An aspartate juts from one helix of the target, a VRR-NUC domain-containing protein from Hyphomicrobiales, placing a negative charge beside a run of leucines, alanines and tryptophans. A helical minibinder of 63 residues is modelled against this surface.

Target sequence: MPKPTQQTVRIKGVRTIIRTSASGKVTTKAALPKEWELQAAQVRSLRSMPEYGKQFLLAGDQNAAKRGPRAQQEAISAGMTPGEPDVRIYLANGQIRMIENKVGKGRLSPQQKERHAALAKIGHHVEVVSAITPNDAARQAVDLVLAWIAANWTKAA

Starting binder: MTLEERVRAARPEFRRLLAARDWAALKRLAETFSPEEKAEAKRMRRGTGWIIILFESVDEERR

Computed backbone of the complex, before any changes:
């Protein structure tokens, strides 16, 4: 009984999934990005905005970075918190907004759900960006930040 | 046109006005949406978060 096969290879720099059906039919498609690639694209696009450094600043979180046990203990002691959102946006008038990234249909982890709920209880809503490409993740982040800036303008008018 | 279709059709214009930083036009466009249309945007799972921010900003101003 032949079984379908799947492998991921790089074709012209693009991670590509190659599937071979039981009948031998071959199809290809681009592999989904890693979550950090979504975040990195957001940071690049946001830092390139004319508003950056004037109407908003950002800080990225690397909570998912691998660490040895000692380094992990030190990070936790210094305040690293499981489930902390990926990107923090500092806006005018002391406002802070936050973005969490998910690839495709990815779900929040239990730690993320708990952290986001705790933040919401003290007035901080985390916006979840779901995307299957880095460019789309970046576009959504730019739209969010522009909307937050626009919201501040309407309050000042 | 359904509520979902109206909200989805408006996304390109909202995005264009955001890119242009035309805050007054954004406010005027957001004000044309009914409470029912705003509620539909909240039920849509993707691509409306930034529009909802604009809707809520206008509603808060009315208070």
């Amino acid at each position: 009984m032949p079984k379908p096969t799947q492998q991921t290879v790089r074709i012209k720099g693009v991670r590509t999934i190659i599937r071979t059906s039981a009948s031998g039919k071959v199809t290809t498609k681009a592999a989904l990005p890693k979550e950090w690639e979504l975040q990195a694209a957001q940071v690049r696009s946001l830092r390139s905005m004319p508003e950056y450094g004037k109407q908003f600043l950002l800080a990225g979180d690397q909570n998912a970075a691998k660490r040895g046990p000692r380094a992990q203990q030190e990070a936790i002691s210094a305040g690293m918190t499981p489930g902390e959102p990926d990107v923090r946006i500092y806006l005018a008038n002391g406002q802070i907004r936050m973005i969490e990234n998910k690839v495709g249909k990815g779900r929040l982890s239990p730690q993320q759900k708990e952290r986001h709920a705790a933040l919401a209880k003290i007035g901080h809503h985390v916006e979840v960006v779901s995307a299957i490409t880095p460019n789309d993740a970046a576009r959504q982040a730019v739209d969010l930040v522009l909307a937050w800036i626009a919201a501040n303008w309407t309050k000042a008018a | 046109m359904t509520l979902e279709e109206r909200v989805r059709a408006a996304r390109p214009e909202f995005r264009r006005l955001l890119a242009a930083r035309d805050w007054a036009a954004l406010k005027r466009l957001a004000e044309t949406f009914s409470p029912e249309e705003k509620a539909e945007a909240k039920r849509m799972r993707r691509g409306t978060g930034w529009i909802i921010i604009l809707f809520e900003s206008v509603d808060e101003e009315r208070r």

The structures and binding effects described here may be plausible, but all are computed and none is measured.

The aspartate is target D143. At the start, the binder meets its helix with R15 and L18 from helix 1, R21 from the following loop, W23 and K27 from helix 2, and W50, I53, L54, S57, E60 and E61 from helix 4. Every mutation is in the binder, and each mutant is built on and compared with the incumbent, the best design so far.

Mutant 1 is R21->K + W23->R. R21 forms a salt bridge with target E51 and leans on L146, while W23 covers target I149, A150 and W153. Predicted binding after the pair is far worse than that of the incumbent. The mutant cannot be placed reliably, so its contacts are unknown. Putting charge against a hydrophobic patch is a plausible cost, though the lysine may share the blame.

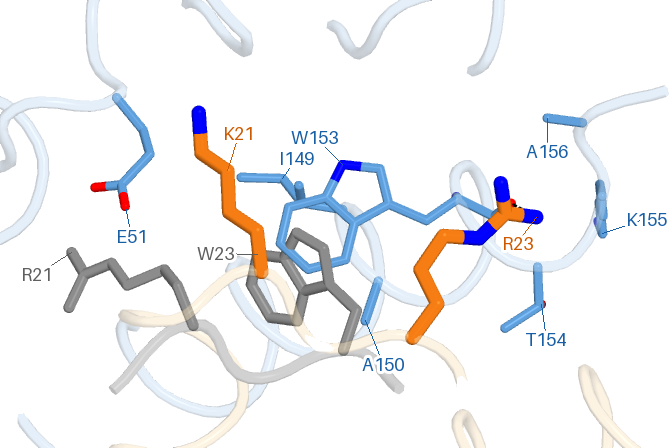
R21->K + W23->R near target E51, I149, A150 and W153 to A156, with old side chains gray, new ones orange and target residues blue. Only one of the repeated predictions is pictured each time, with dashes for its possible hydrogen bonds; the text follows the consensus of the predictions, so the two can differ.

Mutant 2, W23->R + W50->M, replaces the tryptophan on target I149, A150 and W153 and the one on target D143 and L144. The pair renders the binder far less potent in the prediction. Again no dependable pose emerges. Giving up both large rings probably removes much buried surface, but their contributions cannot be separated.

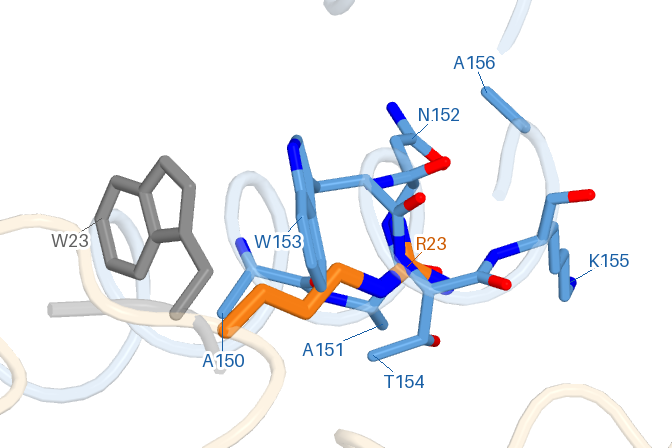
W23->R, laid onto the earlier design's pose, with target A150 to A156.

Mutant 3 carries W50->H alone, at the helix 4 position lying against target D143 and L144. When this goes into the binder, predicted affinity rises. H50 touches the same residues, binder R15 now rests against target D143, and binder W23 loses touch with target I149. A smaller, more polar ring may be a better neighbor for the aspartate. This mutant becomes the incumbent.

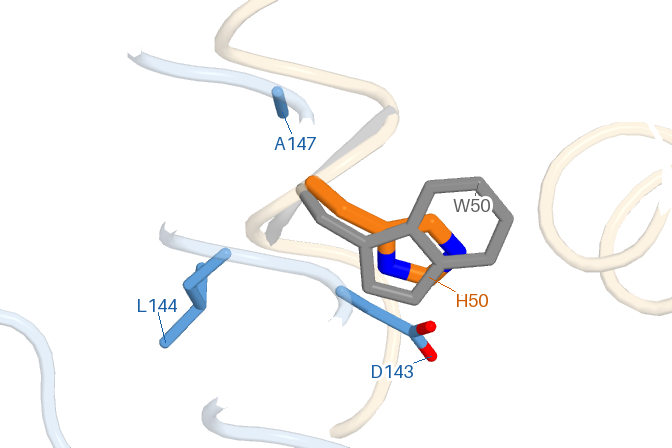
W50->H beside target D143, L144 and A147.

Mutant 4 is R21->K + H50->M, changing the arginine on target E51 and L146 and the histidine on target D143 and L144. Swap these in and the design ends up a far weaker predicted binder, with no trustworthy placement. Lysine keeps the charge but has less reach, and methionine lacks histidine's polar ring. Either difference could matter.

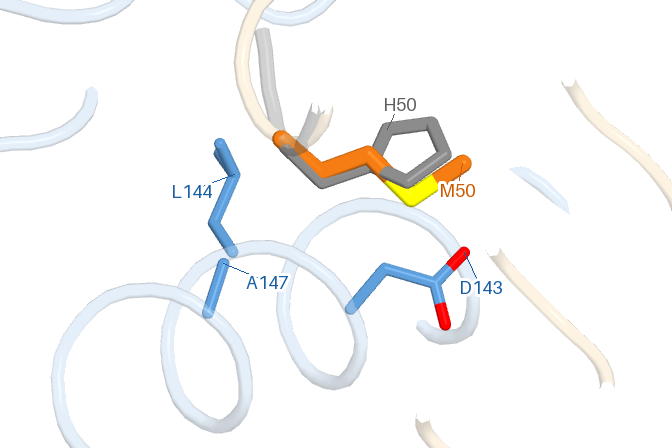
H50->M with target D143, L144 and A147.

Mutant 5, G49->Y, adds a side chain in helix 4 where glycine only grazes target E127 and L144. It should bind less avidly than the incumbent, by the prediction. The tyrosine merely brushes those residues and target V128, and binder R15 no longer lies against target D143. The ring seems to add bulk without burying useful surface.

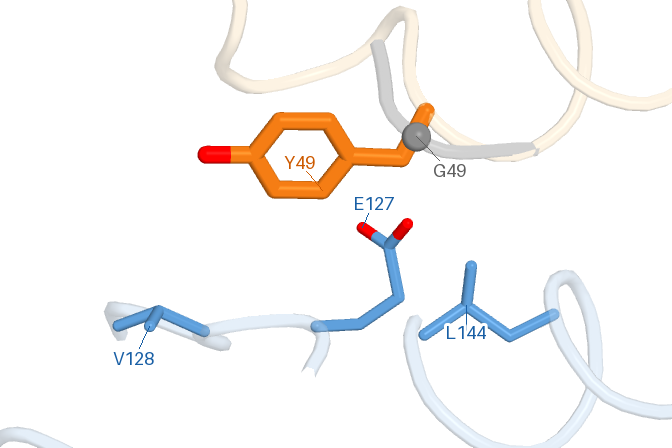
G49->Y near target E127, V128 and L144.

Mutant 6 is R21->M, at the loop residue that pairs with target E51 and rests on L146. Computed binding is far worse than the incumbent's, and no pose can be assigned with confidence. Methionine could in principle still cover a leucine but cannot form a salt bridge, which suggests that the arginine's charged tip helps anchor the binder.

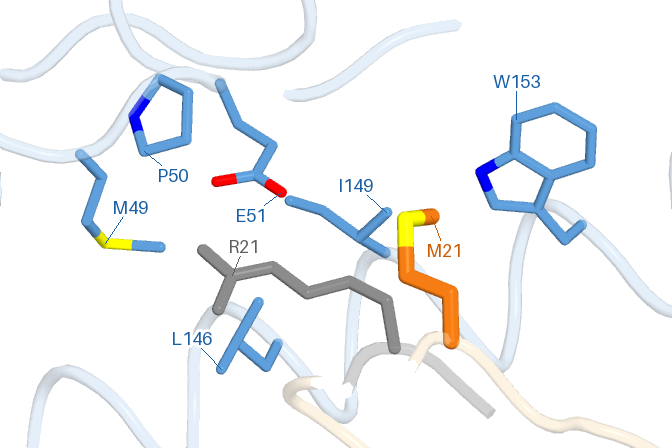
R21->M, laid onto the earlier design's pose, with target M49, P50, E51, L146, I149 and W153.

Mutant 7 is R15->W in helix 1. R15 lies along target R139, a like charge, and along D143, with which it forms a salt bridge. The mutation renders the binder far less potent in the model, leaving its placement uncertain. The attraction to the aspartate apparently outweighs any repulsion between the arginines.

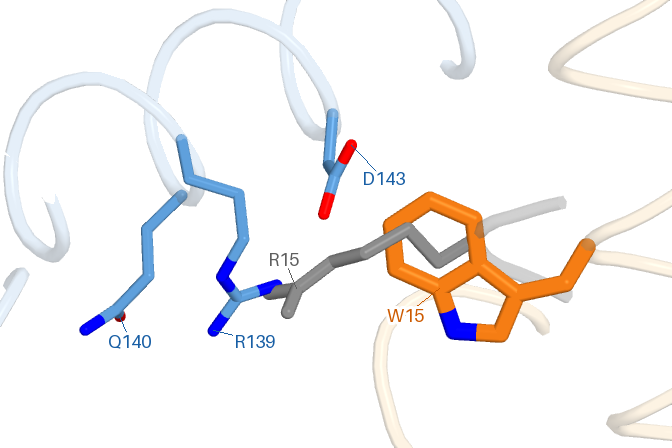
R15->W near target R139, Q140 and D143.

Mutant 8, R15->W + L54->M, removes that same salt bridge and also changes the helix 4 leucine over target A147. With both in the binder, predicted affinity falls. W15 lies against target R139 and D143 and hydrogen bonds to the latter, while M54 spans target A147 and A150. The loss is smaller than with R15->W alone, so methionine appears to compensate partly in this background, perhaps through its longer reach.

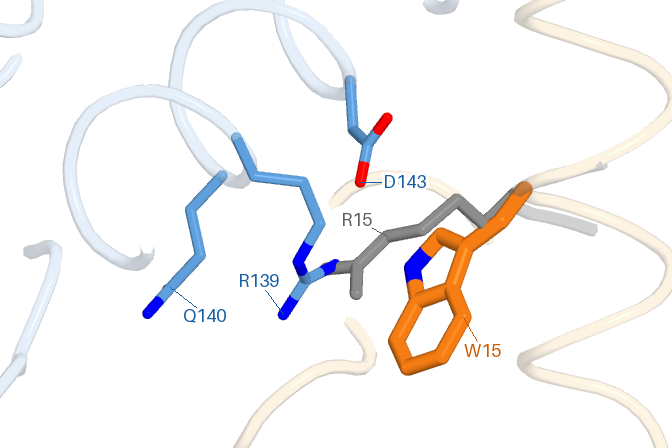
R15->W in the double mutant, with target R139, Q140 and D143.

Mutant 9 is R21->L + W23->R. In the incumbent, R21 engages target E51 and L146, and W23 sits on target A150 and W153. Swap in the pair and the modelled binder ends up far weaker, without a credible pose. An arginine at position 23 seems to be no substitute for the original arrangement of charge and ring.

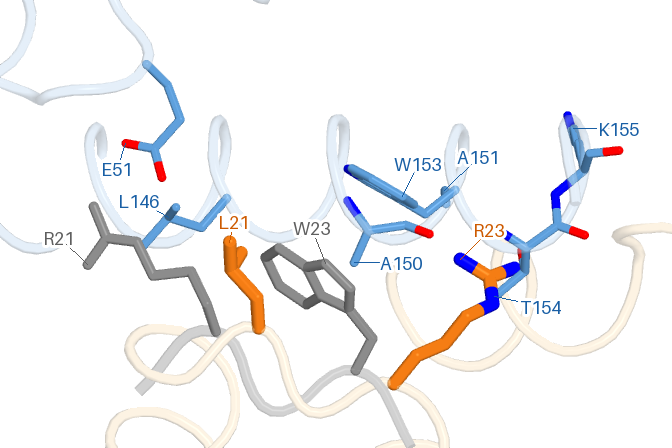
R21->L + W23->R, laid onto the earlier design's pose, with target E51, L146, A150, A151 and W153 to K155.

Mutant 10 is I51->M + S57->A, both in helix 4. I51 has no lasting contact with the target, whereas S57 touches target A151 and hydrogen bonds to T154. This mutant is expected to bind more avidly than the incumbent. A57 stays on target A151 without the hydrogen bond, and M51 remains off the interface. Alanine favors helices and suits a nonpolar neighbor, which may explain the gain, although an indirect effect of the methionine is possible. Both mutations are carried forward.

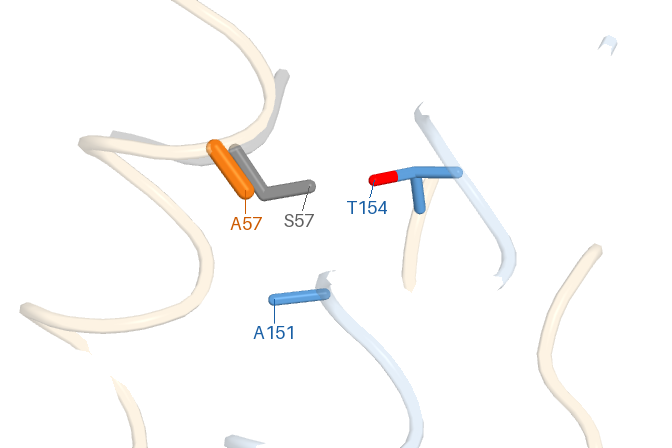
S57->A beside target A151 and T154.

Mutant 11 is R15->K + I53->W. R15 meets target R139 and D143, and I53 in helix 4 fits among target L144, A147 and W148. Predicted binding is worse than that of the incumbent. K15 keeps the salt bridge but leaves target R139. W53 retains target W148, reaches R97 and hydrogen bonds to E127, while giving up L144 and A147. These new contacts may not repay the lost fit against the helix, but the lysine could also contribute.

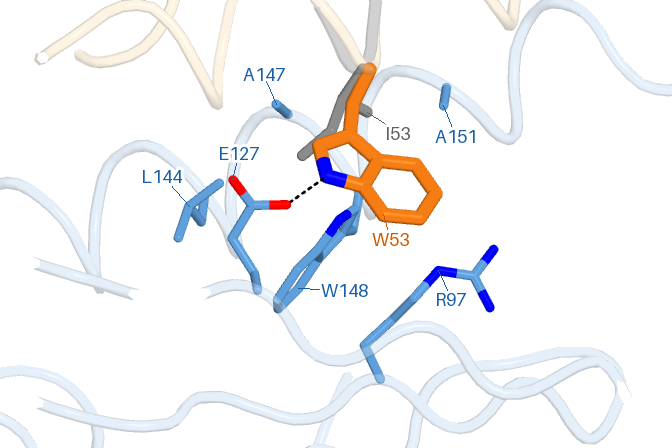
I53->W among target R97, E127, L144, A147, W148 and A151.

Mutant 12 is L26->E + L54->V. L26 in helix 2 skims target A150, and L54 covers target A147 and A150. The pair renders the binder less potent, as computed. E26 makes no regular contact, and V54 only just reaches target A147. Valine is probably too short to fill the space above the alanines, and a charge at position 26 may add its own penalty.

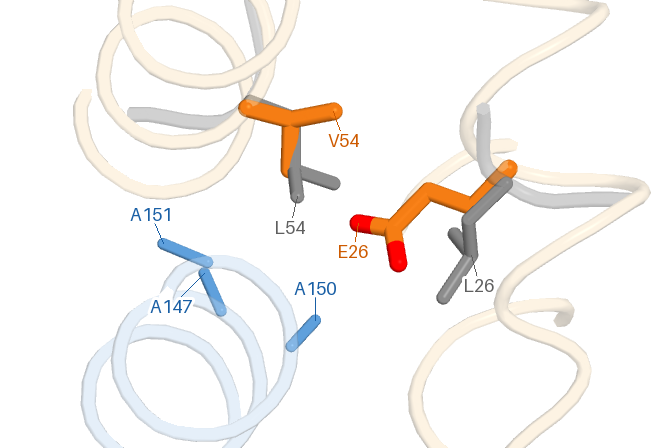
L26->E + L54->V with target A147, A150 and A151.

Mutant 13 is L18->F + H50->M. L18 in helix 1 nestles among target D143, L146 and A147, and H50 also touches D143. When both go in, modelled affinity falls steeply. F18 keeps target L146 and A147 but leaves D143, M50 stays on the aspartate, and binder L54 loses target A147. The phenyl ring may crowd this close-fitting patch, though its effect is entangled with the methionine's.

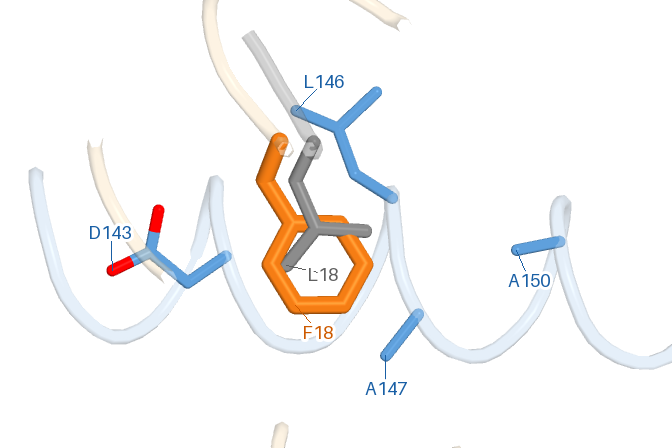
L18->F against target D143, L146, A147 and A150.

Mutant 14, L18->K + R46->Y, changes the same leucine along with a loop arginine in glancing contact with target S130. Swap these in and the binder ends up far weaker by prediction. The pose shifts: K18 forms a salt bridge with target D143 and touches L146, while binder R15 loses both D143 and R139. Binder R21 and W23 settle against target E51, W23 also meets L146, and Y46 finds no stable partner. The lysine seems to compete with R15 for the aspartate while leaving its own hydrophobic seat poorly filled.

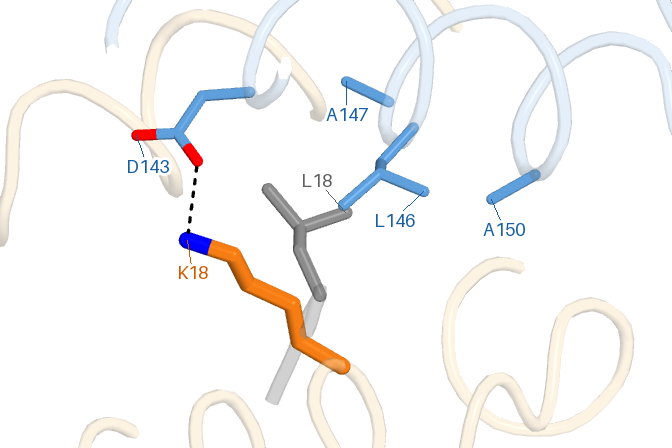
L18->K with target D143, L146, A147 and A150.

Mutant 15 is L18->I alone, exchanging the leucine on target D143, L146 and A147 for its isomer. It is predicted to bind far less avidly than the incumbent. I18 keeps target D143 and L146 but misses A147. Since size and hydrophobicity hardly change, shape is the likely cause: isoleucine branches nearer the backbone and may not fill the same space.

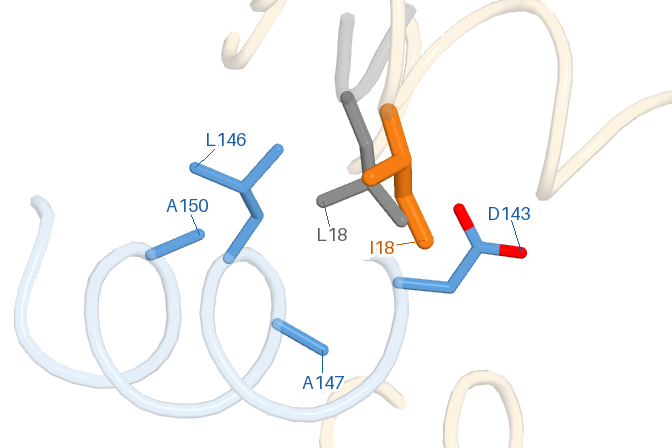
L18->I beside target D143, L146, A147 and A150.

Mutant 16 is L54->F + E60->G in helix 4. L54 lies on target A147 and A150, and E60 has no persistent partner in this incumbent. Computed binding after the pair is far worse than the incumbent's. F54 leaves target A147 and sits on A150 and T154, while G60 stays out of contact. The ring may be too bulky for the leucine's place, and glycine may loosen the helix.

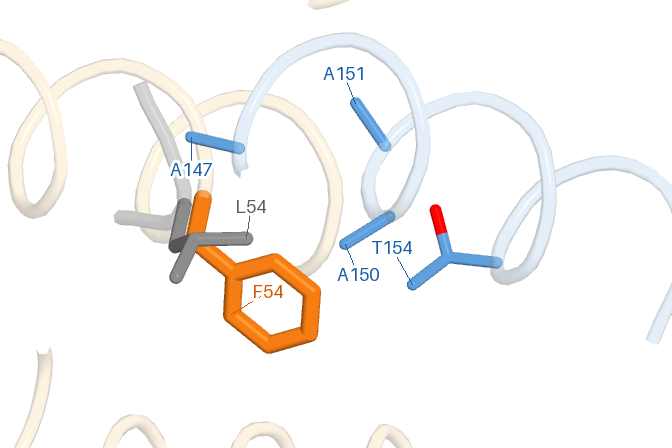
L54->F near target A147, A150, A151 and T154.

Mutant 17 is L3->P + L26->V. L3, at the start of helix 1, does not engage the target, and L26 lightly touches target A150. The pair renders the binder more potent in the prediction. Neither new residue holds a target contact, and binder L18 loses its contact with target D143, so the contacts do not explain the gain. Both mutations pass into the new incumbent.

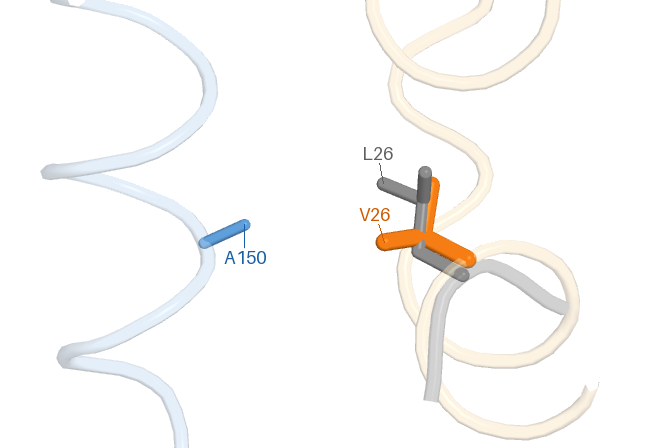
L26->V with target A150.

Mutant 18 applies R21->L + W23->R to this incumbent, where R21 meets target E51 and L146 and W23 covers target I149 and A150. With the pair in place, predicted affinity drops sharply. The binder adopts a different pose, with L21 just brushing target Q55 and W153, and R23 lying on W153 and hydrogen bonding to its backbone. As in mutant 9, the original residues appear to help position the binder.

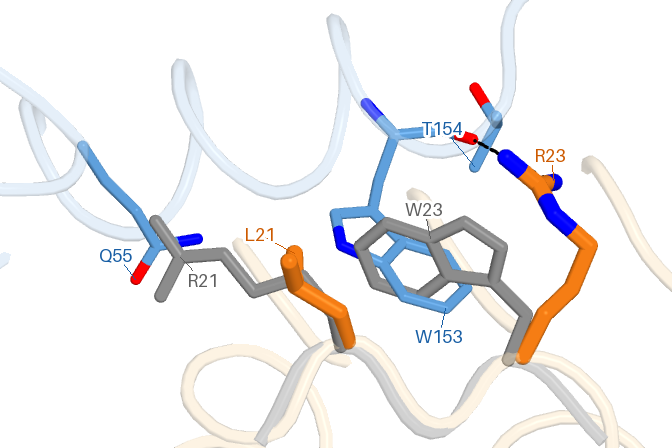
R21->L + W23->R, with the old binder laid onto the new pose, near target Q55, W153 and T154.

Mutant 19 is L18->M + H50->M, replacing the leucine on target L146 and A147 and the histidine on target D143. It is expected to bind far less avidly than the incumbent. The old contacts persist, with M18 adding target A150 and M50 adding target A147, so lost contact is not the explanation. Flexible methionines may simply fit less precisely than the residues they replace.

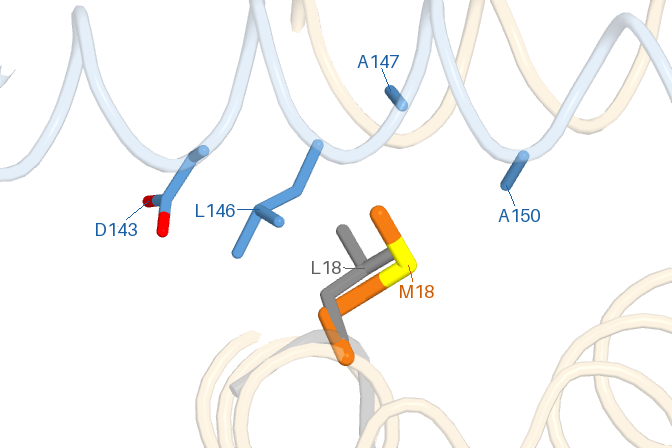
L18->M against target D143, L146, A147 and A150.

The best design overall is mutant 17, which carries L3->P + L26->V + W50->H + I51->M + S57->A relative to the start. It is predicted to bind far better than the starting binder, and its interface is modelled with confidence.

Final binder: MTPEERVRAARPEFRRLLAARDWAAVKRLAETFSPEEKAEAKRMRRGTGHMIILFEAVDEERR

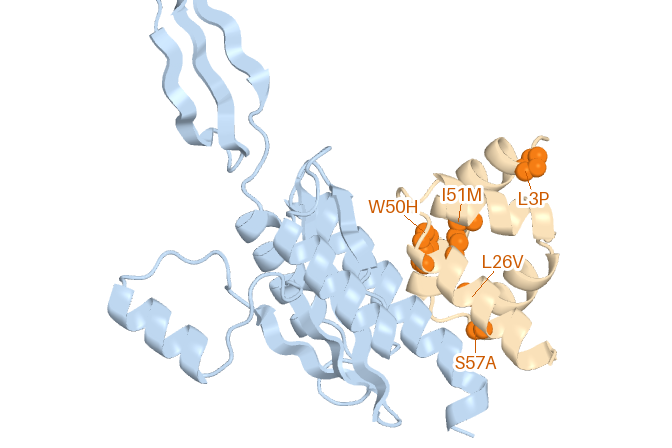
The whole final complex, with the target pale blue, the binder pale orange and side chains that differ from the start as orange spheres.

The predictions favor a binder that covers the target's alanine-rich helix with closely fitted aliphatic side chains and pairs with the acids beside it. Arginine is preferred at binder position 15, for target D143, and at 21, for target E51 and L146. Leucine is preferred at 18, over target L146 and A147, and histidine beats tryptophan at 50, beside the aspartate. Each of these preferences has a single mutation behind it.

Evidence from paired mutations is less direct, but it favors binder W23 on target I149 and A150, I53 on target L144, A147 and W148, and L54 on target A147, with methionine a possible alternative there. A small A57 suits target A151 and W153. At the edge of the final interface, binder K27, E60 and E61 meet target W153, K155 and T154 respectively, though none is tested alone.

The predictions disfavor removing either arginine's charge and reshaping L18, even to isoleucine. Designs also fare worse when they carry charge at binder positions 18, 23 or 26, large rings at 49, 53 or 54, valine at 54, or methionine at 50, although most of these appear only alongside another mutation. On this shallow surface, reaching more target residues seems to count for less than fitting the central ones closely.